Mutating a nanobody against ZapA

The starting design is a 117-residue nanobody that rests its three CDR loops against helices and an adjoining loop of cell division protein ZapA from Bacteroidia.

Target sequence: MDIKNEELRDVCVEALDCLNKPGNGAYDELKSKLEYVIGSYNYDKNPVGLFEIGHLALAALEEISADKPRKVKKVLLKNLKESLLQKVEA

Starting nanobody: QLQLVESGGGLVQAGGSMRLSCAASGSISHYGVGWHRQAPGKQRELVAAILGDVTRYDDSVKGRFTISRDNTKNTVYLQMNSLKVEDTAVYYCARGAFQGPNGFDYWGQGTQVTVSS

Predicted structure:
């Protein structure tokens, strides 16, 4: 089991939940892509889609946070960034 | 296509400091940017990376090097303090957007850092 990839999947689910809240309808295409890459990872454990779409999710959540900071938990942004950087190794 | 240009390298005495810059031709604010180095005869290794306000460091440079960014200039910096001869290498910046070899997909040309004893 790759715990760091499982953590990335979990934070992508949280990002999707945040985007599904009322008032975030402008991101329907991103939401669909997130659903797809989460499902794809759950099926074959290939995290490539999570990394690709995770960066798009980060951009969207930071746009929302810049406009209405209380709509996005700061810990979600931090955890998403940390999970996306998980391939940085010594 | 995104272009990355490193600058700021040169010759410095051990114990000295140096600041590298990586200027991007487009936005990097939502992407990880990493500084890598390659010493003669060695593999290229990741030194430091930044995504937004989150940073990570190789253990060999932790406490001596600081990565930072200025999104208004699309520029990432590497402040290198307490330099050692072992830090001598060509330093590359790279941006990552997906998982691949090292997780980075755009690379600069590199800047030489030489630390003399």
């Amino acid at each position: 089991m790759d715990i760091k990839n499982e953590e990335l999947r979990d934070v992508c689910v949280e990002a999707l939940d945040c985007l599904n809240k009322p008032g975030n309808g402008a991101y329907d295409e991103l939401k669909s892509k997130l659903e797809y890459v989460i499902g794809s990872y759950n099926y074959d454990k290939n995290p490539v889609g999570l990394f690709e779409i995770g960066h798009l999710a980060l951009a969207a959540l930071e746009e929302i946070s810049a406009d209405k900071p209380r709509k996005v938990k700061k810990v979600l942004l931090k955890n998403l960034k940390e999970s996306l950087l998980q391939k940085v190794e010594a | 296509q995104l272009q990355l240009v490193e600058s700021g390298g040169g010759l410095v005495q051990a114990g000295g400091s140096m600041r590298l810059s990586c200027a991007a031709s487009g936005s990097i604010s939502h992407y990880g940017v990493g500084w890598h180095r390659q010493a003669p005869g060695k593999q290229r290794e990741l030194v430091a990376a930044i995504l937004g306000d989150v940073t990570r460091y190789d253990d060999s440079v932790k406490g001596r090097f600081t990565i930072s960014r200025d999104n208004t200039k699309n520029t990432v910096y590497l402040q290198m303090n307490s330099l050692k001869v072992e830090d001598t290498a060509v330093y590359y910046c790279a941006r990552g957007a997906f998982q691949g070899p090292n997780g980075f997909d755009y690379w600069g040309q590199g800047t030489q850092v030489t630390v003399s004893s």

Every structure and verdict here comes from computation, with no affinity measured. Numbering is sequential along each chain and follows no antibody convention.

In CDR1, H30 lies against target A59 and E62, and Y31 against target H55. In CDR2, L51 and V54 cover a patch around target K81 and L85, D53 pairs with that lysine, and R56 reaches the target loop. Framework L46 meets target V88, while F98 and Q99 of CDR3 touch target E52 and F51. Each step is compared with the reference, the best design so far, beginning with this one.

Step 1. Problem: Q99→D replaces a CDR3 glutamine resting on target F51. How does the variant compare in predicted affinity? Solution: It falls short of the reference and is set aside. No reliable pose emerges, so contacts cannot tell us why.

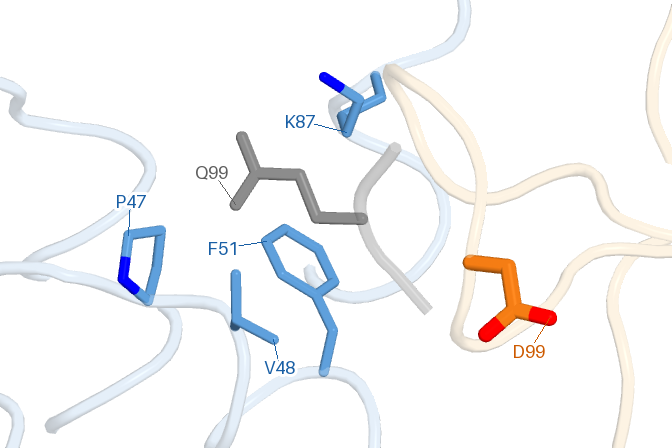
Q99→D laid onto the earlier pose, with the old side chain gray, the new one orange, and target P47, V48, F51 and K87 blue. Throughout, dashed lines are the polar contacts of just the one model drawn; the description keeps to bonds found in a majority of the models.

Step 2. Problem: A97→S adds a hydroxyl where CDR3 grazes target F51, E52 and H55, and Q99→F makes the contact residue at F51 aromatic. Is the variant predicted to bind less or more avidly? Solution: Less avidly, so the reference stands. Pairing aromatic rings sounds reasonable, but the model cannot place this binder with confidence, and neither mutation can be blamed alone.

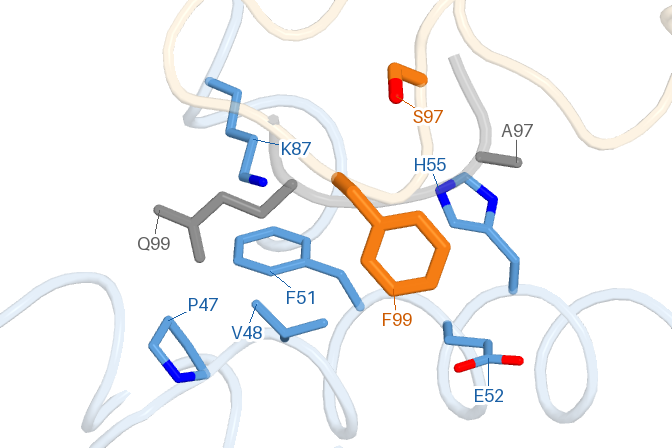
A97→S and Q99→F near target F51, E52 and H55.

Step 3. Problem: In CDR2, D53→Q neutralizes the salt-bridge partner of target K81. R56→M replaces an arginine that sits near the like-charged target K4, touches L85 and V88, and hydrogen-bonds to the backbone of L85 and Q86. Does the pair improve recognition? Solution: No, predicted recognition worsens greatly. The pose is uncertain, but losing these polar interactions plausibly outweighs any relief of repulsion.

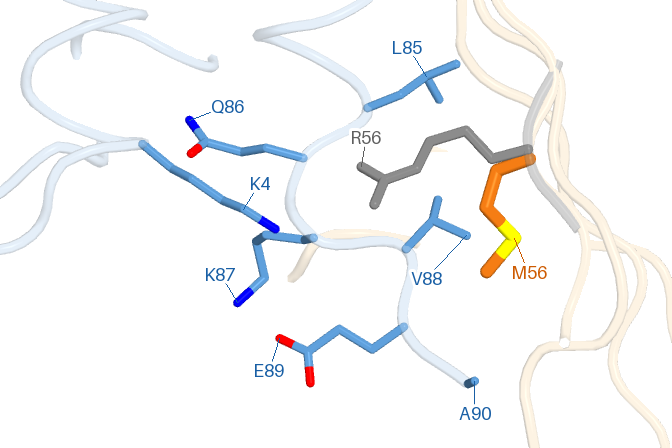
R56→M laid onto the earlier pose, near target K4, L85, Q86 and V88.

Step 4. Problem: F98→S trades the CDR3 ring lying on target E52 for a small polar group. Would this be a stronger or weaker candidate? Solution: Neither; it is predicted to be about equivalent, and the reference stays. S98 makes a backbone-to-backbone hydrogen bond with target E52, while binder Q99 leaves target F51. The gain and losses may roughly cancel.

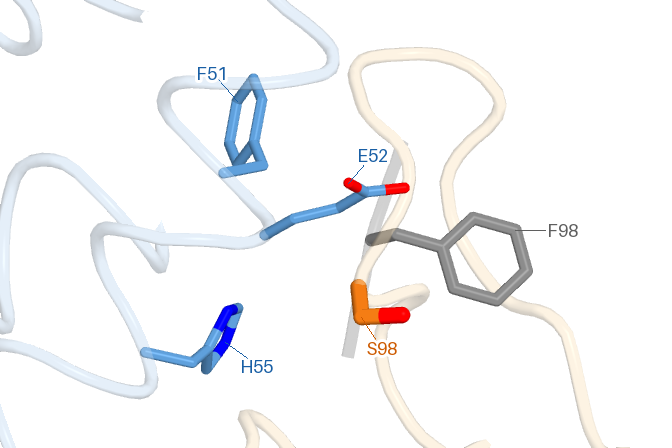
F98→S beside target F51, E52 and H55.

Step 5. Problem: G32→I adds a side chain where CDR1 only brushes target H55 and L85, and Q99→D again replaces the glutamine on target F51. How does predicted affinity compare? Solution: The variant far outperforms the reference, and both mutations are carried forward. I32 packs against target L85, while D99 meets K87 and forms a backbone-to-backbone hydrogen bond with V88. Binder L46 and R56 lose target V88, and binder L51 loses target L85. Since Q99→D alone hurts, the isoleucine probably makes the difference by filling a hydrophobic gap, though the two may cooperate.

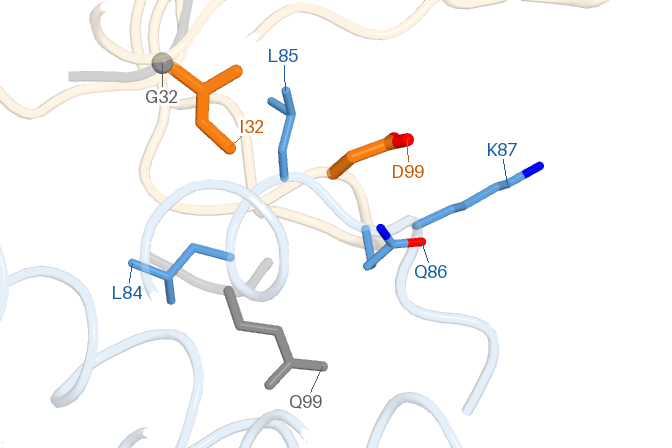
G32→I and Q99→D near target L84, L85, Q86 and K87, with the old binder laid onto the new pose.

Step 6. Problem: H30→G removes a histidine that touches target A59 and hydrogen-bonds to E62 and, through its backbone, H55. F98→A removes a ring now lying among target V48, F51 and V88. Should we expect less or more avid binding? Solution: Less avid, the model predicts. Both small residues hardly reach the target, and the pose shifts. Binder D99 loses its loop contacts, although I32, R56 and F104 pick up target V88. Lost histidine interactions are a plausible cause, but the effects are not separated.

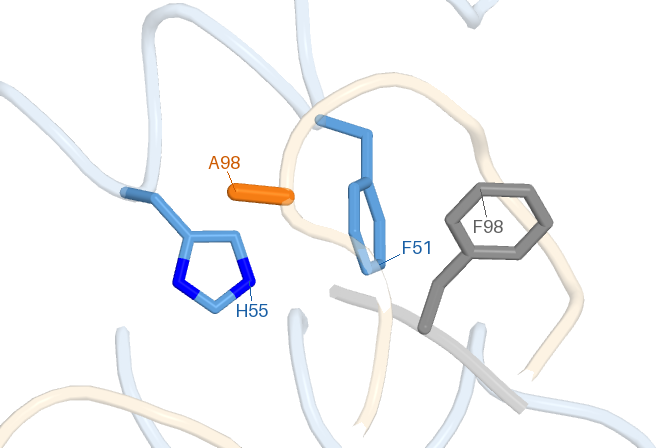
F98→A near target F51 and H55, with the old binder laid onto the new pose.

Step 7. Problem: R56→W replaces the arginine that now lies along target L85 and K87 and hydrogen-bonds to the L85 backbone. Does it confer improved recognition? Solution: No, predicted recognition worsens. The binder adopts a different pose, with W56 hydrogen-bonding to target H55 and resting on H55 and L56. A rigid indole may be unable to follow the flexible arginine's path beside the loop.

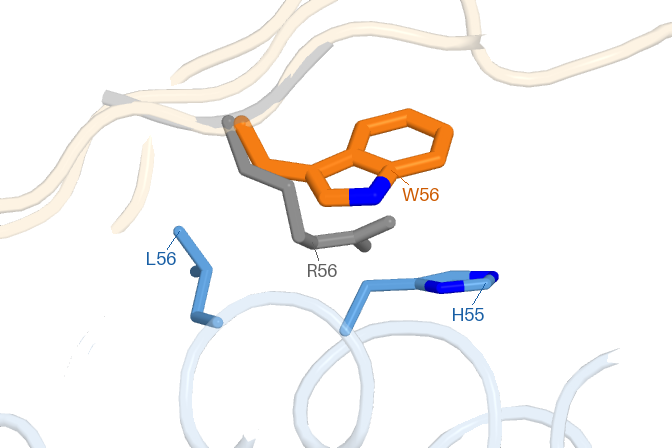
R56→W near target H55 and L56, with the old binder laid onto the new pose.

Step 8. Problem: A97→V enlarges a CDR3 residue that just reaches target H55. Is this a stronger or weaker candidate? Solution: Stronger, by the prediction, and it becomes the reference. V97 packs against target H55 and hydrogen-bonds to it through the backbone, and binder I32 now meets that histidine too. The branched side chain seems to fill spare room beside the ring.

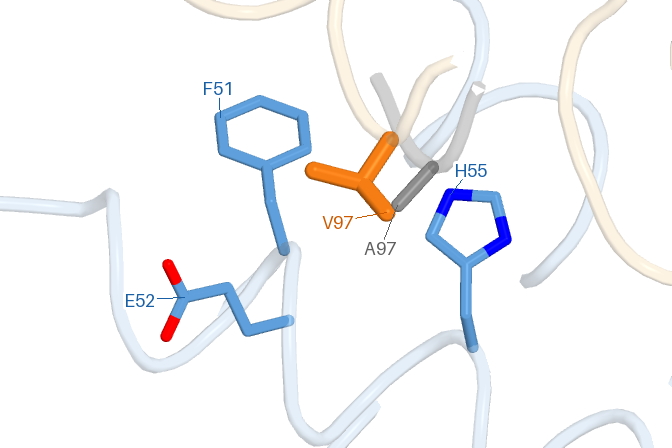
A97→V beside target F51, E52 and H55.

Step 9. Problem: I32→E puts a carboxylate in place of the isoleucine touching target H55 and L85. Where does its predicted affinity stand? Solution: Far short of the reference. E32 keeps both neighbours, hydrogen-bonds to H55 and forms a salt bridge with target K87. However, the pose shifts: binder H30 and L51 lose contacts with H55, and binder R56 loses K87. The new polar bonds probably cannot repay that disruption and the cost of stripping water from a charge.

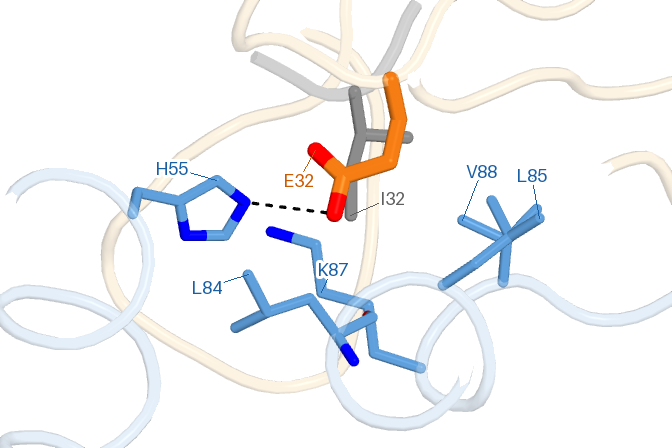
I32→E among target H55, L85 and K87.

Step 10. Problem: F98→W enlarges the ring set against target V48, F51 and V88. Does the modelled variant bind less or more avidly? Solution: About equally avidly in the model, so F98 stays. Tryptophan touches the same residues. Binder L51 gains target L85 and binder R56 gains Q86, but binder D99 loses its hold on K87 and V88, which looks like an even trade.

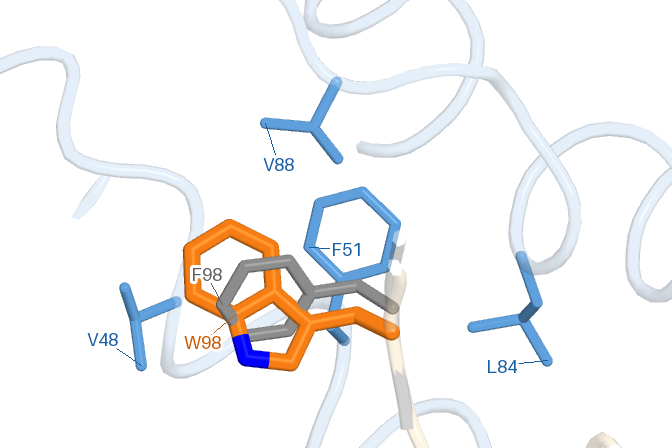
F98→W among target V48, F51, L84 and V88.

Step 11. Problem: R56→I shortens the residue on target L85 and K87, while V97→N makes the valine against target H55 polar. Is recognition improved? Solution: No, it is predicted to be much worse, and no dependable pose is found. Isoleucine has no side-chain hydrogen-bond donor and asparagine offers less nonpolar surface, so either could contribute.

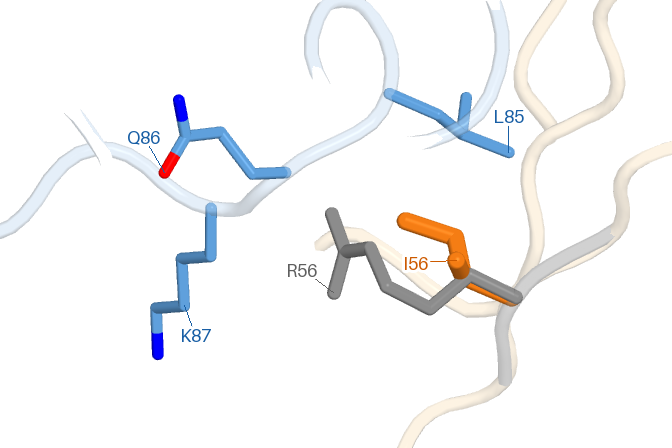
R56→I laid onto the earlier pose, beside target L85, Q86 and K87.

Step 12. Problem: L51→K replaces the CDR2 leucine nestled among target H55, L58, K81 and L84, and R56→G deletes the side chain along L85 and K87. Would the candidate be stronger or weaker? Solution: Far weaker, the prediction says, and its placement is unresolved. A positive charge between leucines and beside a lysine is probably costly, but the missing arginine could matter just as much.

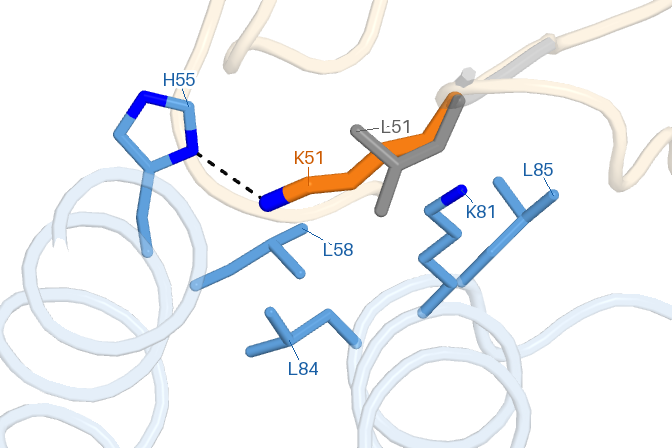
L51→K among target H55, L58, K81, L84 and L85.

Step 13. Problem: V54→E brings an acid to the CDR2 position resting on target K81, E82 and L85. How does it compare in predicted affinity? Solution: It falls far below the reference. E54 forms a salt bridge with target K78 and still touches K81 and E82, but it loses L85 and sits close to the negative charge of E82. Repulsion and lost hydrophobic contact likely outweigh the bridge.

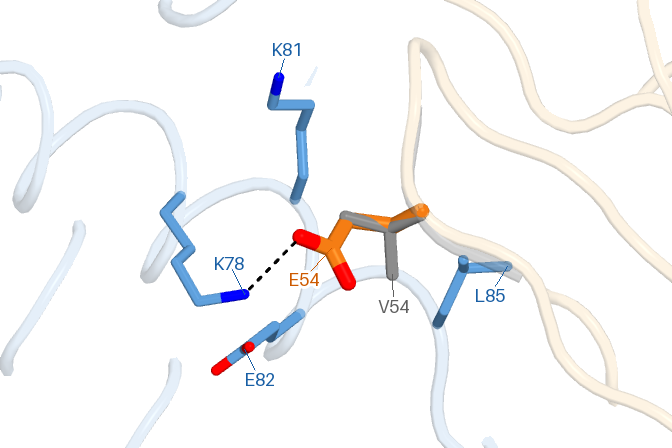
V54→E beside target K78, K81, E82 and L85.

Step 14. Problem: F98→S returns, this time removing a ring that touches target V48, F51 and V88. Is binding expected to be less or more avid? Solution: More avid in the model, and serine joins the reference. S98 touches only F51, while neighbouring D99 now packs against target V88 and bonds to its backbone through the side chain instead of the main chain. Serine may let CDR3 settle against the target loop. The same mutation ties in step 4, so its value depends on the surrounding sequence.

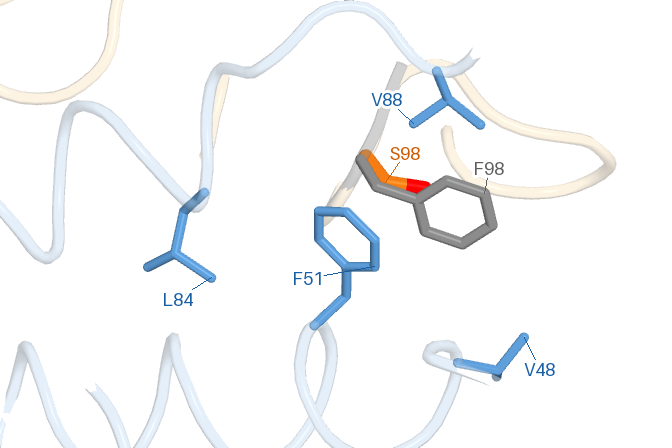
F98→S near target V48, F51, L84 and V88.

Step 15. Problem: V54→Y places a large aromatic residue where valine meets target K81, E82 and L85. Does recognition improve? Solution: No, predicted recognition worsens sharply. Without a trustworthy pose, we can only suspect that tyrosine is too bulky for this spot on the helix.

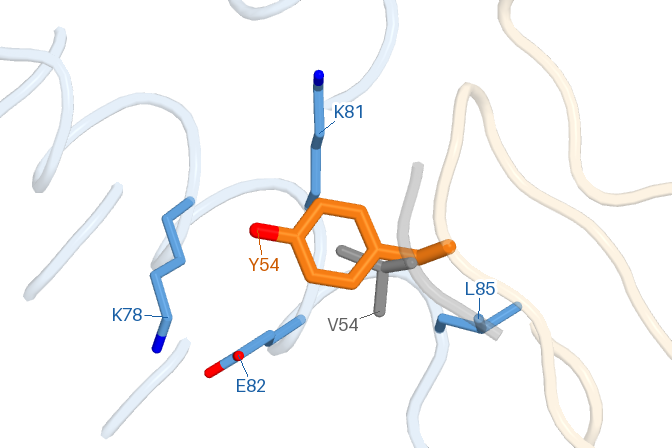
V54→Y beside target K78, K81, E82 and L85.

Step 16. Problem: G52→Q adds a side chain where CDR2 skims target K81, and R56→K changes the positive residue on L85 and K87. Is this a stronger or weaker candidate? Solution: Much weaker, as modelled. Q52 touches K81 and hydrogen-bonds to target E62, while K56 keeps only the packing against L85. Binder H30 trades packing on E62 for target L58, and binder D99 lets go of V88. Lysine may be a poor stand-in for arginine, or glutamine may crowd H30; this pair cannot tell us which.

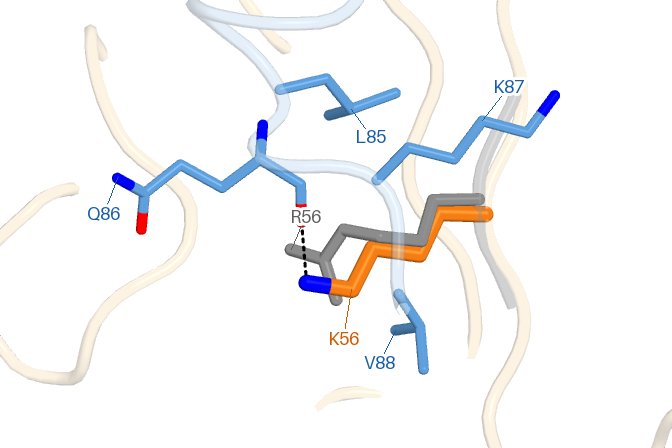
R56→K beside target L85, Q86, K87 and V88.

Step 17. Problem: G100→W replaces a CDR3 glycine in faint contact with target V88. How does predicted affinity compare with the reference? Solution: It falls far short. W100 lies against target P47, V48 and V88, and binder R56 gains Q86, so the contacts do not explain the drop. Perhaps CDR3 needs a backbone shape that glycine adopts more easily.

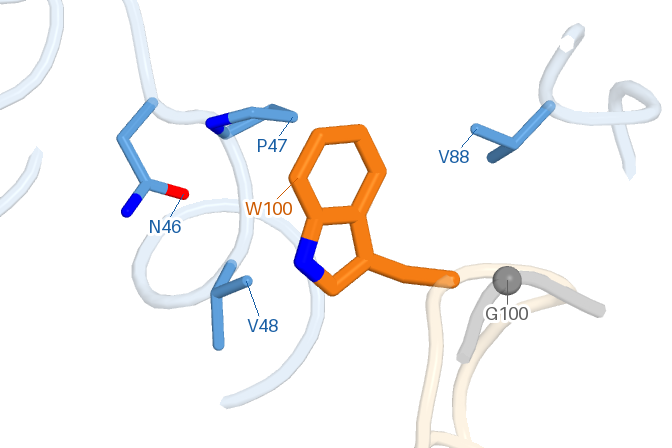
G100→W near target N46, P47, V48 and V88.

Step 18. Problem: R56→Q substitutes a neutral amide for the arginine that touches target L85 and K87 and bonds to the L85 backbone. Should it bind less or more avidly? Solution: Far less avidly, by the prediction, although Q56 keeps those same contacts. Binder D99 moves from target V88 to L85 and the Q86 backbone. Arginine's charge or length may help organize this region, but the contacts at position 56 leave the loss unexplained.

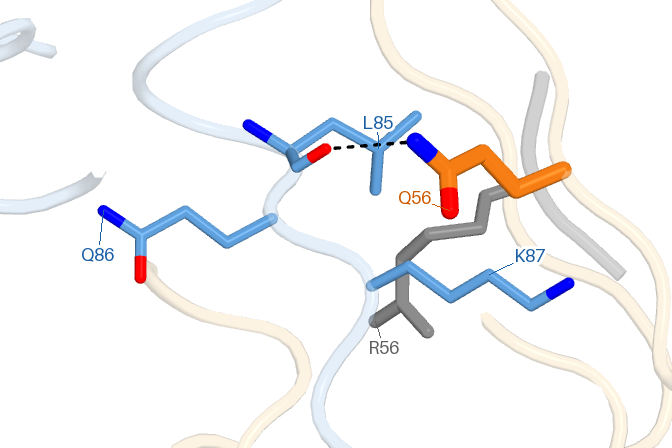
R56→Q beside target L85, Q86 and K87.

The best design overall is the one from step 14, carrying G32→I, A97→V, F98→S and Q99→D. It ranks far above the start, and its interface is predicted with confidence.

Final nanobody: QLQLVESGGGLVQAGGSMRLSCAASGSISHYIVGWHRQAPGKQRELVAAILGDVTRYDDSVKGRFTISRDNTKNTVYLQMNSLKVEDTAVYYCARGVSDGPNGFDYWGQGTQVTVSS

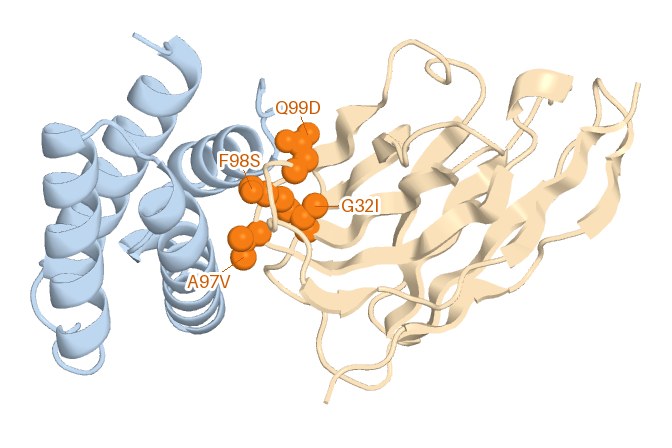
The final complex, with the target pale blue, the binder pale orange and the side chains that differ from the start as orange spheres.

What, then, does this target want? The predictions favor aliphatic side chains around target H55 and the nearby leucines: isoleucine at binder position 32, leucine at 51, and valine at 54 and 97. Around that core, the favored design keeps Y31 on target H55, H30 bonded to target E62 and D53 paired with target K81, although none of these, nor L51, is tested alone.

At the target loop, the predictions favor arginine at binder position 56, since every variant lacking it ranks lower. With I32 and V97 present, they favor serine at 98 beside an aspartate at 99 that reaches the backbone of target V88. They disfavor acids at binder positions 32 and 54, even when a salt bridge forms, and large aromatic rings at 54, 56 and 100.